# Reading a Nanobody Interface on a HybE Family Chaperone

## The chemical problem at this site

The target is a [NiFe] hydrogenase assembly chaperone of the HybE family, from Sphaerotilus; the sequence may be one domain of it. The binder is a nanobody, a single antibody domain that reaches its target mainly through three loops, CDR1, CDR2 and CDR3.

The site mixes chemistries. Helices offer nonpolar side chains such as F12, I15, V138 and L141, and strands offer L103, L118 and F119. Charged groups sit among them: R19, D101, E107 and E137. A binder must cover the greasy surface, answer the charges, and satisfy polar backbone groups. Which of its positions should do which job?

Both the structures and the outcomes described here come from a prediction model; no assay has measured any of this binding.

Target sequence: MADRLEVLEATFRRIATTRMRGVPVLHAGLSVQAVGFVREPVAVGSKSASVALPMLMGVLVTPWFMNVLRLPVTPVADAAAAGLLPVGATAVRRYGAHPLDFLGAHEPSIGAFEQASLFSPMFGFADQPAAVATAREVLRLLRQPTTAEACA

Starting binder sequence: QVQLQESGGGLVQAGGSLRLTCALSERLSDAYQLGWFRQPPGKEREFVASLVRSIGLTHYTDSVKGRFTISRDNAENTLYLQMNSLKTEDTAVYYCAATINRRRDLDSVYTYWGQGTQVTVSS

Computed backbone of the complex, before any changes:
């Protein structure tokens, strides 16, 4: 887990200094940080239940976006083999009462993953602690049991 | 072609209220973040409020918390900014903004901006 998140952060720091270099939307007061990544529960009764891979979910904060990310604990090059969305494909995945629109993505150092966009640009955040506090609030909302789950 | 169109600006006395409206084109119905920015006279454009479509989370700059409310009407594809208890420092051109992913990669985010509507708060 820690090595996986370090690679995730390093990848996006490199993107910030290469693909995003000089782009006006970069927030100078923010940095790349993986927030609150934990293992997801394995889905029951899905097509992937018999071959489900361990998944991590959390929020990635960057100088130009804040997104929910889902990624296999172990890198996977082929999204279909992991039951993940192909690059560019979309699907709704529900977290508590919240439907999130996930987009399939890939980076060579990360492999296949999925992301759901929350914020861009990031200029509403005064500093890194403010962005991280919002990321933690997002995760609290997404991990909140529904009324039906709470009563069970 | 116009992607976002603001309206509802005008002259208002301090302590008064205005409601700004932003009509979004159909191409922007899938925007994941909607927002309001403002440009005060002689200053750079600054963040006012945002709304995350997927979870309904709102965020406000400190100077407007408790006075301004961002909301949307999905059926009309319209974003609102309700501005109450207006102060002279709220005088600015107000812009609505909508952010989409233009491509399938992580660095293809694009924000569309409206033309702006003038809000003037007199003492």
């Amino acid at each position: 887990m820690a090595d996986r998140l370090e690679v995730l952060e390093a990848t996006f720091r490199r993107i910030a200094t290469t693909r995003m270099r000089g782009v006006p939307v970069l927030h100078a007061g923010l940095s790349v940080q993986a927030v609150g990544f934990v293992r997801e529960p394995v889905a029951v009764g899905s097509k992937s239940a018999s071959v489900a891979l361990p998944m991590l979910m959390g929020v990635l904060v960057t100088p130009w976006f804040m997104n929910v990310l889902r990624l296999p604990v172990t890198p996977v090059a082929d999204a279909a083999a992991a039951g993940l969305l192909p690059v560019g494909a979309t699907a709704v995945r529900r977290y508590g009462a919240h439907p999130l629109d996930f987009l399939g993505a890939h980076e060579p150092s990360i492999g296949a993953f999925e992301q759901a966009s929350l914020f861009s640009p990031m200029f509403g955040f005064a500093d890194q602690p403010a962005a991280v506090a919002t990321a933690r609030e997002v995760l609290r909302l997404l991990r909140q049991p529904t009324t039906a789950e709470a009563c069970a | 072609q116009v992607q976002l169109q603001e309206s509802g600006g005008g002259l208002v006395q301090a302590g008064g209220s205005l409601r700004l409206t932003c009509a979004l084109s159909e191409r922007l119905s899938d925007a994941y973040q909607l927002g309001w920015f403002r440009q005060p006279p002689g200053k750079e454009r600054e963040f006012v409020a945002s709304l995350v479509r997927s979870i309904g989370l709102t965020h406000y700059t400190d100077s407007v918390k408790g006075r301004f409310t961002i909301s949307r009407d999905n059926a009309e594809n319209t974003l609102y900014l309700q501005m109450n208890s207006l102060k002279t420092e709220d005088t600015a051109v107000y812009y609505c903004a909508a952010t989409i992913n233009r491509r399938r990669d992580l660095d293809s985010v694009y924000t569309y901006w409206g033309q702006g509507t003038q809000v003037t708060v007199s003492s």

Numbering runs sequentially along each chain, so it does not follow antibody numbering schemes. The starting design is the first baseline, and each trial is compared with the baseline of its moment.

## CDR1 and CDR2 against the strand and helix

Q: Trial 1 makes the change Q33N in CDR1. Q33 lies against target F119 and its side chain hydrogen-bonds to the backbone of target S120. What does a shorter side chain with the same amide group do?

A: The change outperforms the baseline in silico by a wide margin and becomes the new baseline. N33 still rests against F119, but its hydrogen bond now goes to the backbone of target L118. Elsewhere, binder L57 moves from F119 to L141, and V109 gains contact with S120. The shorter amide probably suits this spot better, though the contacts alone do not account for so large a gain.

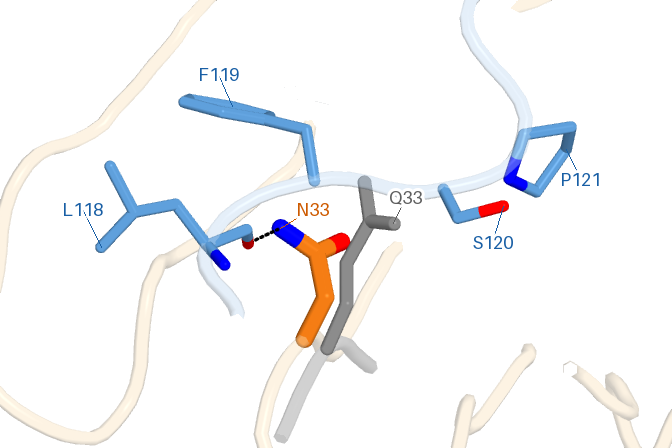
Q33N in CDR1, with the old side chain in gray, the new one in orange, and target residues L118, F119, S120 and P121 in blue. Dashes in these pictures mark polar contacts in a single prediction; the discussion ignores those that don't recur across predictions.

Q: Trial 2 joins L57P in CDR2 with N101G in CDR3. L57 rests on target L141, and N101 hydrogen-bonds to target S117. Can the interface spare these two side chains?

A: The pair is predicted to bind far worse, so the baseline stays. Neither P57 nor G101 is placed with confidence. Glycine has no side chain with which to replace the hydrogen bond, and proline is smaller and more rigid than leucine; either could plausibly hurt, and the trial cannot say which does.

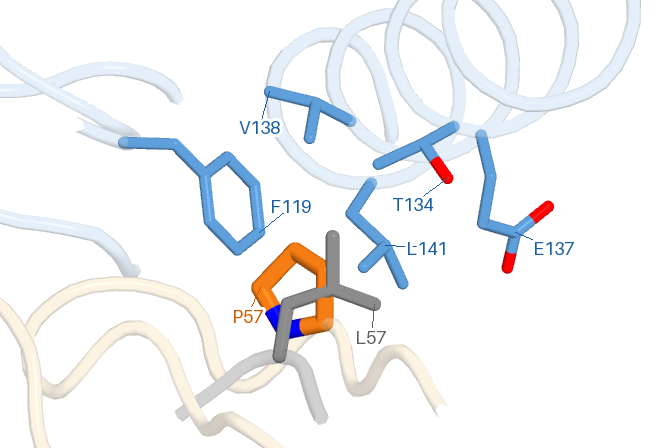
L57P in CDR2, near target residues F119, T134, E137, V138 and L141.

## CDR3 across the strands

Q: Trial 3 makes the change S108L in CDR3. S108 has no steady contact with the target. Does a large nonpolar side chain help here?

A: The calculation puts it level with the baseline, which is kept. L108 does find target M20, a sensible nonpolar pairing, yet the added contact brings no predicted benefit. A new contact is not automatically a gain.

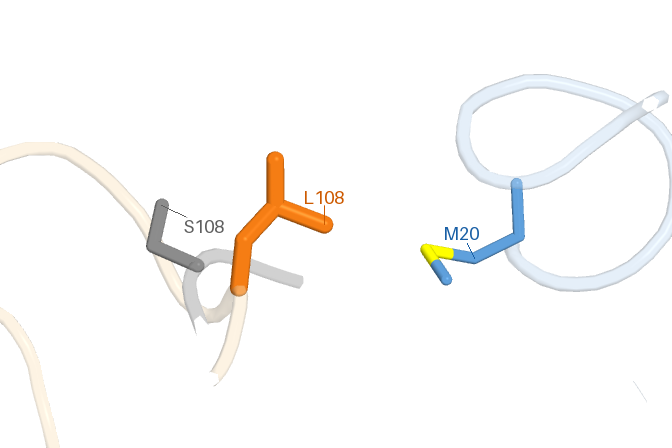
S108L in CDR3, near target residue M20.

Q: Trial 4 joins R104I and L106T, both in CDR3. R104 lies along target L103. L106 sits among target F12, F65 and Q115, and its backbone hydrogen-bonds to W64. What happens when one side chain loses its charge and the other becomes smaller and more polar?

A: The pair comes out behind in the prediction, and the baseline is unchanged. I104 has no steady contact. T106 shifts to L103, with its backbone now bonded to Q115, while the backbone of D107 takes up the bond to W64. L57 also loses L141. Threonine covers less nonpolar surface than leucine, a likely part of the cost, but the share due to R104I remains unknown.

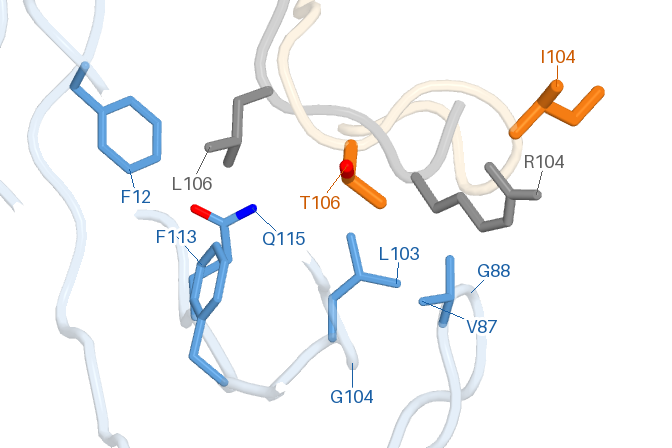
L106T and R104I in CDR3, near target residues F12, V87, G88, L103, G104, F113 and Q115.

Q: Trial 5 makes the change N101R in CDR3. N101 hydrogen-bonds to target S117, and the acidic residue D101 of the target is nearby. Is a long, positively charged side chain a better use of this position?

A: It is favored by the calculation, a plain improvement, and N101R joins the baseline. Binder R101 forms a salt bridge with target D101, hydrogen-bonds to that residue's backbone, and lies against L103. V109 also gains contact with V25. Opposite charges meeting is the likely reason.

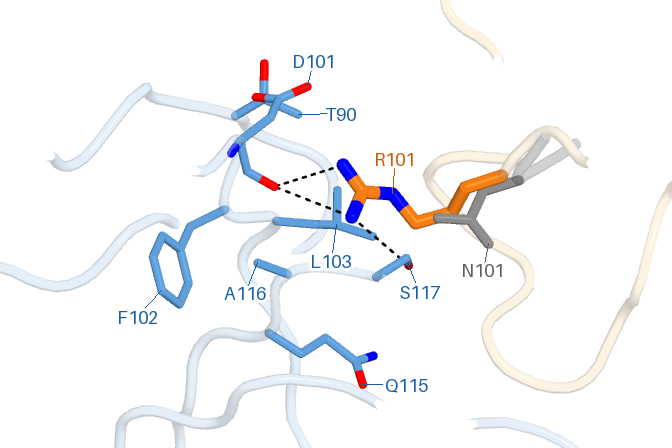
N101R in CDR3, near target residues T90, D101, F102, L103, Q115, A116 and S117.

Q: Trial 6 joins R101A and R103S. Binder R101 holds the salt bridge and hydrogen bond to target D101 and the contact with L103. R103 makes only light contact with target G88, T90 and L103. Can both positive charges go?

A: The pair is computed to be strongly unfavorable, and the baseline keeps both arginines. A101 only grazes S117, S103 only grazes L103, and V109 loses V25. Losing the charge that faces D101 probably matters, although the pair does not separate the two positions.

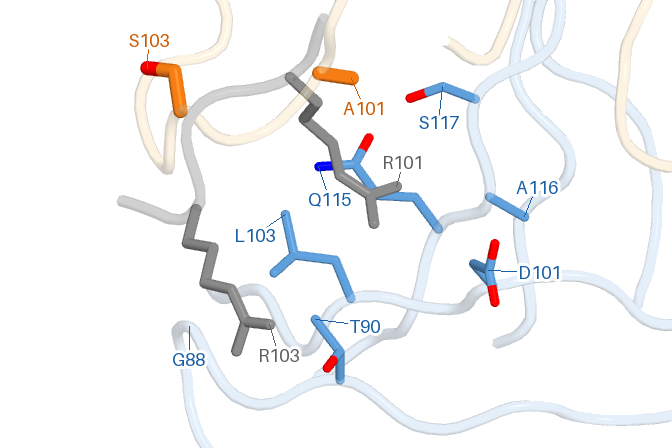
R101A and R103S in CDR3, near target residues G88, T90, D101, L103, Q115, A116 and S117.

## The CDR2 and CDR1 anchors

Q: Trial 7 makes the change H59S in CDR2. H59 lies against target G124 and F125, and its side chain hydrogen-bonds to the backbone of G124. Can a small hydroxyl side chain stand in for it?

A: The change underperforms in silico by a wide margin and is dropped. S59 has only a slight contact with F119, and both the hydrogen bond and the G124 and F125 contacts are gone. V109 also loses V25. Serine is probably too small to replace the histidine ring.

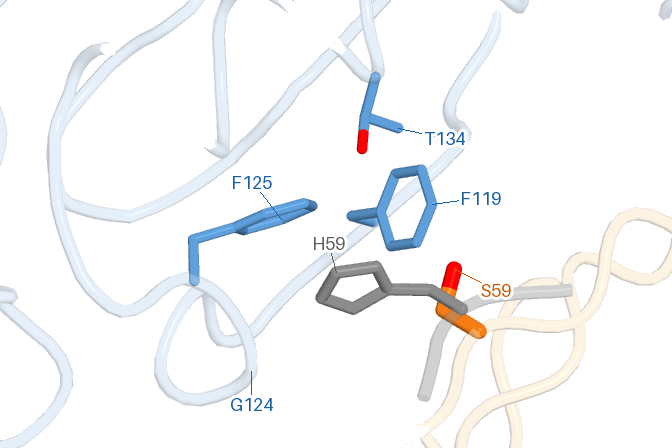
H59S in CDR2, near target residues F119, G124, F125 and T134.

Q: Trial 8 makes the change Y32N in CDR1. Y32 spreads over target S117, L118 and F119. Could a small polar side chain serve this stretch instead?

A: It is predicted to bind far worse, and Y32 stays in the baseline. N32 gains a hydrogen bond to the backbone of S117, while L57 swings from L141 back to F119. The new bond evidently does not make up for the loss of tyrosine's broad aromatic surface.

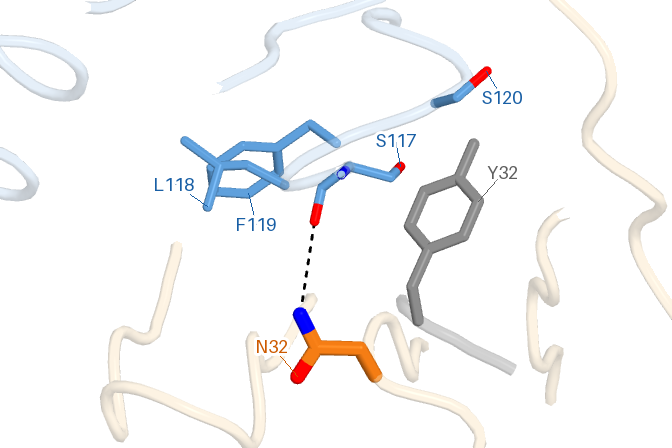
Y32N in CDR1, near target residues S117, L118, F119 and S120.

Q: Trial 9 makes the change Y32L at the same position, with the same tyrosine contacts at stake. Leucine is nonpolar but not aromatic. Is greasiness enough?

A: The calculation strongly disfavors this one too, leaving the baseline as it was. L32 is not confidently placed against the target at all. Together with Y32N, this suggests that the position wants an aromatic ring, not merely a polar group or a nonpolar one.

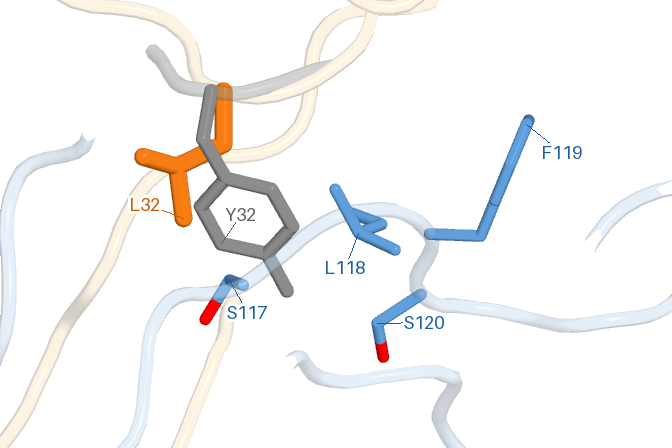
Y32L in CDR1, near target residues S117, L118, F119 and S120.

## The helix patch and the CDR3 flank

Q: Trial 10 joins L57V in CDR2 with R103Y in CDR3. L57 rests on target L141; R103 lightly touches G88, T90 and L103. Do a trimmed nonpolar side chain and an aromatic one fit?

A: The pair falls far behind in the prediction and is not carried forward. V57 meets V138 instead of L141, and Y103 keeps only a light touch on L103. Contacts also vanish elsewhere: T99 with S120, D107 with M20, and V109 with V25. Valine's shorter reach may contribute, but the two changes cannot be told apart.

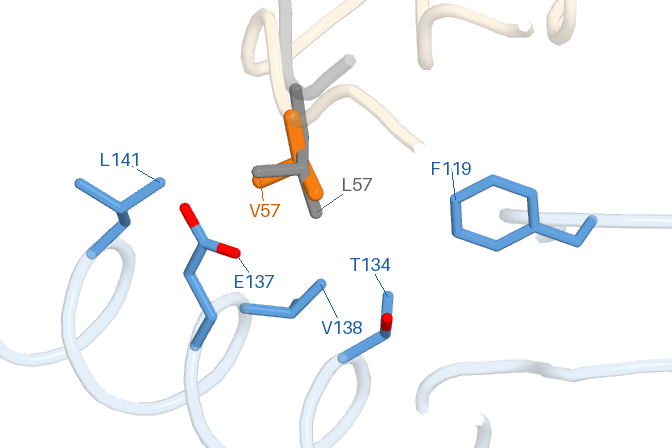
L57V in CDR2, near target residues F119, T134, E137, V138 and L141.

Q: Trial 11 makes the change V109L in CDR3. V109 sits against target V25 and S120. Is there room for a larger nonpolar side chain?

A: The change is disfavored by the calculation, and valine remains in the baseline. L109 keeps V25 but loses S120. L106 gains I15, while D107 loses its salt bridge with target R19 and its contact with M20. The extra bulk probably disturbs the neighboring contacts.

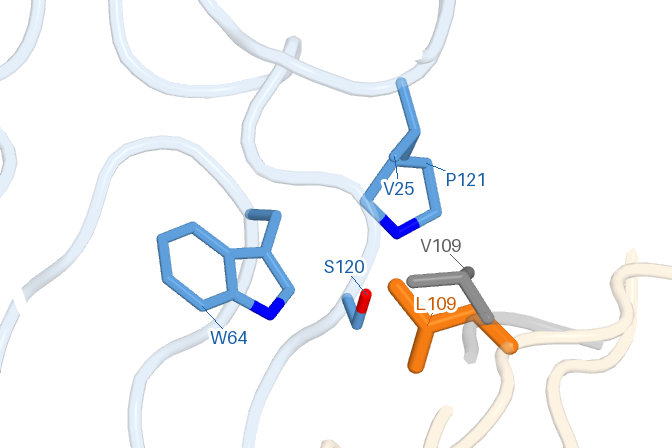
V109L in CDR3, near target residues V25, W64, S120 and P121.

Q: Trial 12 joins S54I in CDR2 with D107M in CDR3. S54 makes slight contact with target H98, P99, L100 and L118. D107 forms a salt bridge with target R19 and touches M20. Does more nonpolar surface pay at both places?

A: Far from it in the prediction: the pair is computed to be much less favorable, and the baseline holds. I54 gains P99 and L100, and M107 keeps M20 without the salt bridge. L57 loses L141 and V109 loses V25. The added nonpolar contact does not offset the damage, whose source the pair leaves open.

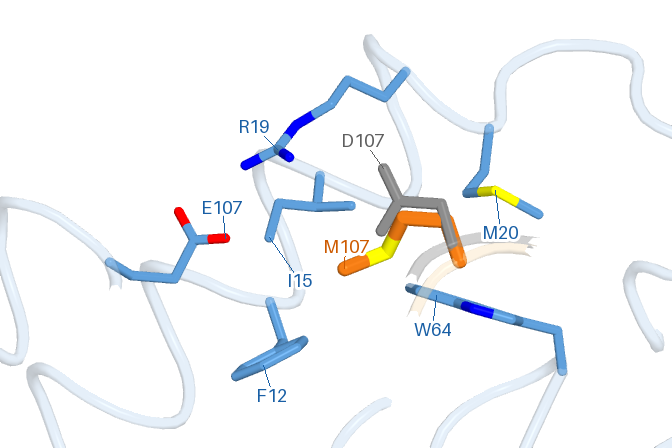
D107M in CDR3, near target residues F12, I15, R19, M20, W64 and E107.

Q: Trial 13 joins V52L and L57I, both in CDR2. V52 lies on target L118 and F119, and L57 on L141. All four side chains are nonpolar, so does shape matter?

A: The pair is predicted to bind far worse and is set aside. Yet L52 keeps both of its partners, I57 touches E137, V138 and L141, and I55 gains L141 and L142. The visible losses are T99 with S120 and V109 with V25. Nonpolar character alone is clearly not sufficient, but the contacts do not explain the size of the drop.

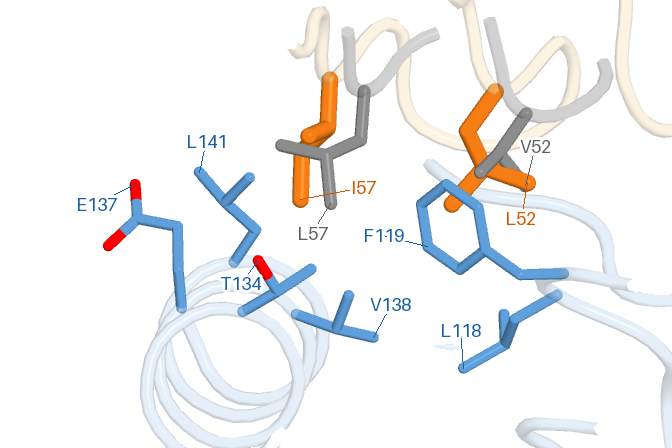
L57I and V52L in CDR2, near target residues L118, F119, T134, E137, V138 and L141.

## The charged and aromatic parts of CDR3

Q: Trial 14 makes the change R103K in CDR3. R103 lightly touches target G88, T90 and L103. Does it matter which positively charged residue sits here?

A: Apparently not: the prediction shows no real difference, and the baseline keeps arginine. K103 settles against T90 and L103. Keeping the positive charge is the likely reason so little changes.

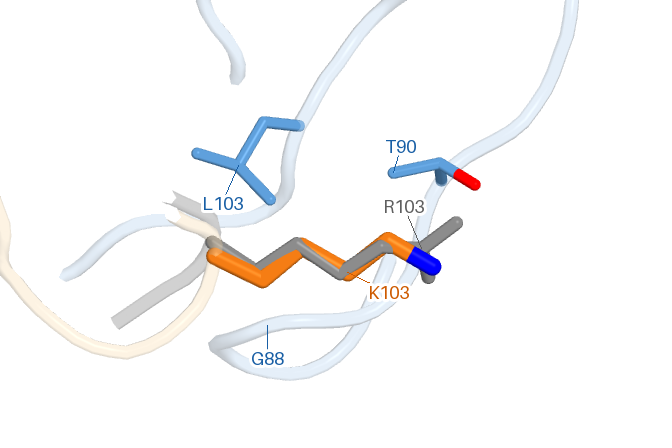
R103K in CDR3, near target residues G88, T90 and L103.

Q: Trial 15 makes the change R103E, starting from the same light contacts. What if the charge is reversed?

A: This version underperforms in silico, and R103 stays. E103 only brushes G88 and L103, and D107 loses M20. Since lysine is tolerated and glutamate is not, the sign of the charge probably matters more than the light contacts do.

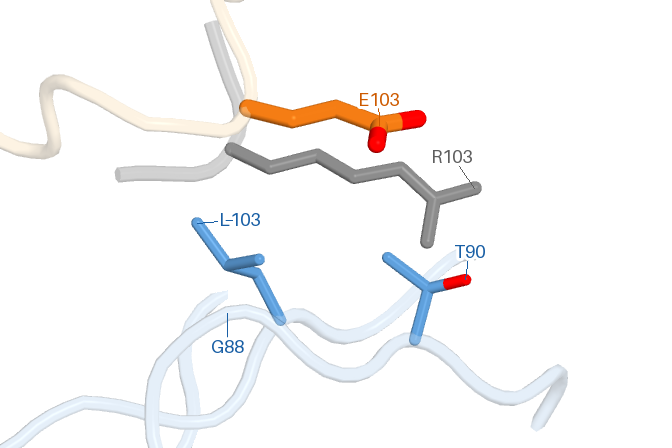
R103E in CDR3, near target residues G88, T90 and L103.

Q: Trial 16 joins D107Y and T111I, both in CDR3. D107 holds the salt bridge with target R19 and touches M20; T111 makes only slight contact with S120 and P121. Can an aromatic and a nonpolar side chain do more?

A: The pair comes out ahead in the prediction, a plain gain, and both changes enter the baseline. Y107 lies among target F12, I15, R19 and W64, hydrogen-bonds to target E107, and its backbone bonds to W64. I111 rests on P121. A tyrosine can cover nonpolar surface and still form a hydrogen bond, which probably suits this mixed pocket, though T111I may share the credit.

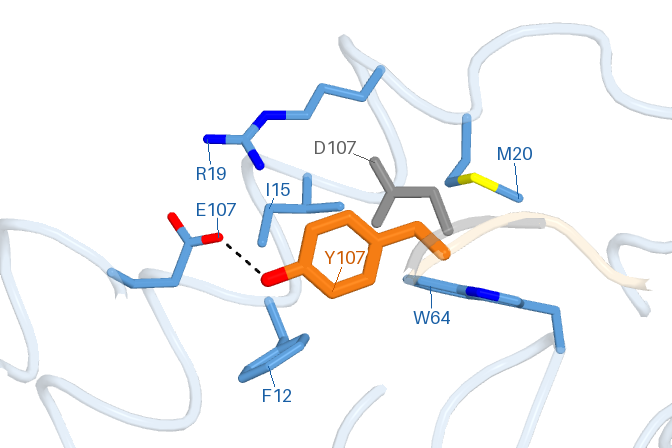
D107Y in CDR3, near target residues F12, I15, R19, M20, W64 and E107.

## CDR2 once more

Q: Trial 17 joins S54A and L57R in CDR2. S54 has slight contact with target P99, L100 and L118, and L57 rests on L141. Can the helix patch accept a positive charge?

A: The calculation heavily disfavors the pair, and the baseline is left intact. Neither A54 nor R57 is confidently placed. A charged side chain is a poor match for nonpolar L141, a likely cause, but S54A was changed at the same time.

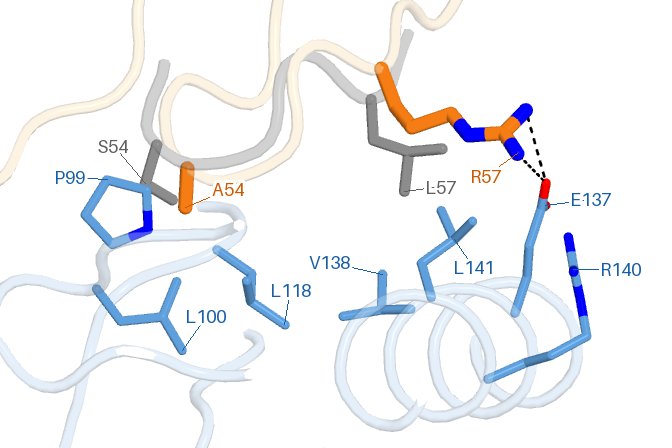
L57R and S54A in CDR2, near target residues P99, L100, L118, E137, V138, R140 and L141.

## The whole interface

The best design overall is the baseline from trial 16, which carries Q33N + N101R + D107Y + T111I. It is predicted to bind far better than the starting design, and its modelled interface is confident.

Final binder sequence: QVQLQESGGGLVQAGGSLRLTCALSERLSDAYNLGWFRQPPGKEREFVASLVRSIGLTHYTDSVKGRFTISRDNAENTLYLQMNSLKTEDTAVYYCAATIRRRRDLYSVYIYWGQGTQVTVSS

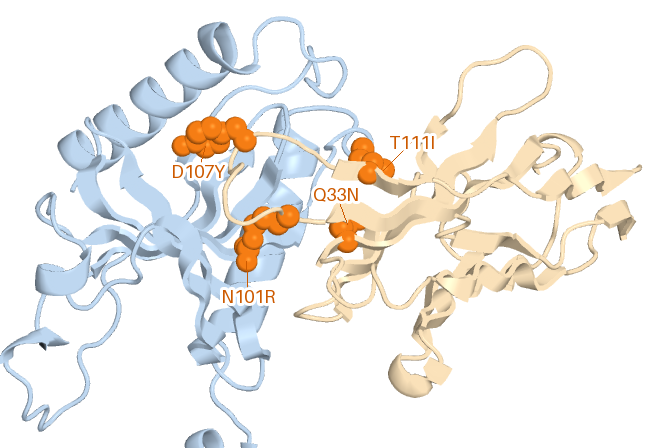
The whole final complex, with the target in pale blue, the binder in pale orange, and the side chains that differ from the start shown as orange spheres.

## What this target wants from a binder

The predictions favor an aromatic anchor at Y32, over target S117, L118 and F119; neither a small polar nor a nonpolar replacement serves. Beside it, position 33 favors a short amide that hydrogen-bonds to the backbone of L118. H59 should keep its ring and its bond to the backbone of G124, since serine loses both.

In CDR3, position 101 favors arginine, paired with target D101. Position 103 favors a positive charge of either kind, and a negative one should be avoided. Position 109 favors valine over the bulkier leucine. Position 107 appears to favor tyrosine, which meets both the nonpolar surface and E107, and position 111 a nonpolar side chain, but those two arrived together and their shares are unknown.

Some lessons stay tentative. Every replacement of L57, whether proline, valine, isoleucine or arginine, accompanies a large predicted loss, but always alongside another change. Leucine facing L141 is therefore the prudent choice, not a proven need. The same caution applies to keeping L106. F47, I55 and T99 also touch the target but were never varied, so their importance is untested.

The broader lesson is to match each spot's size, charge and polarity together. Added nonpolar contact, as at positions 108 and 54, brought no predicted gain by itself or in company, so a new contact is best treated as a question to test.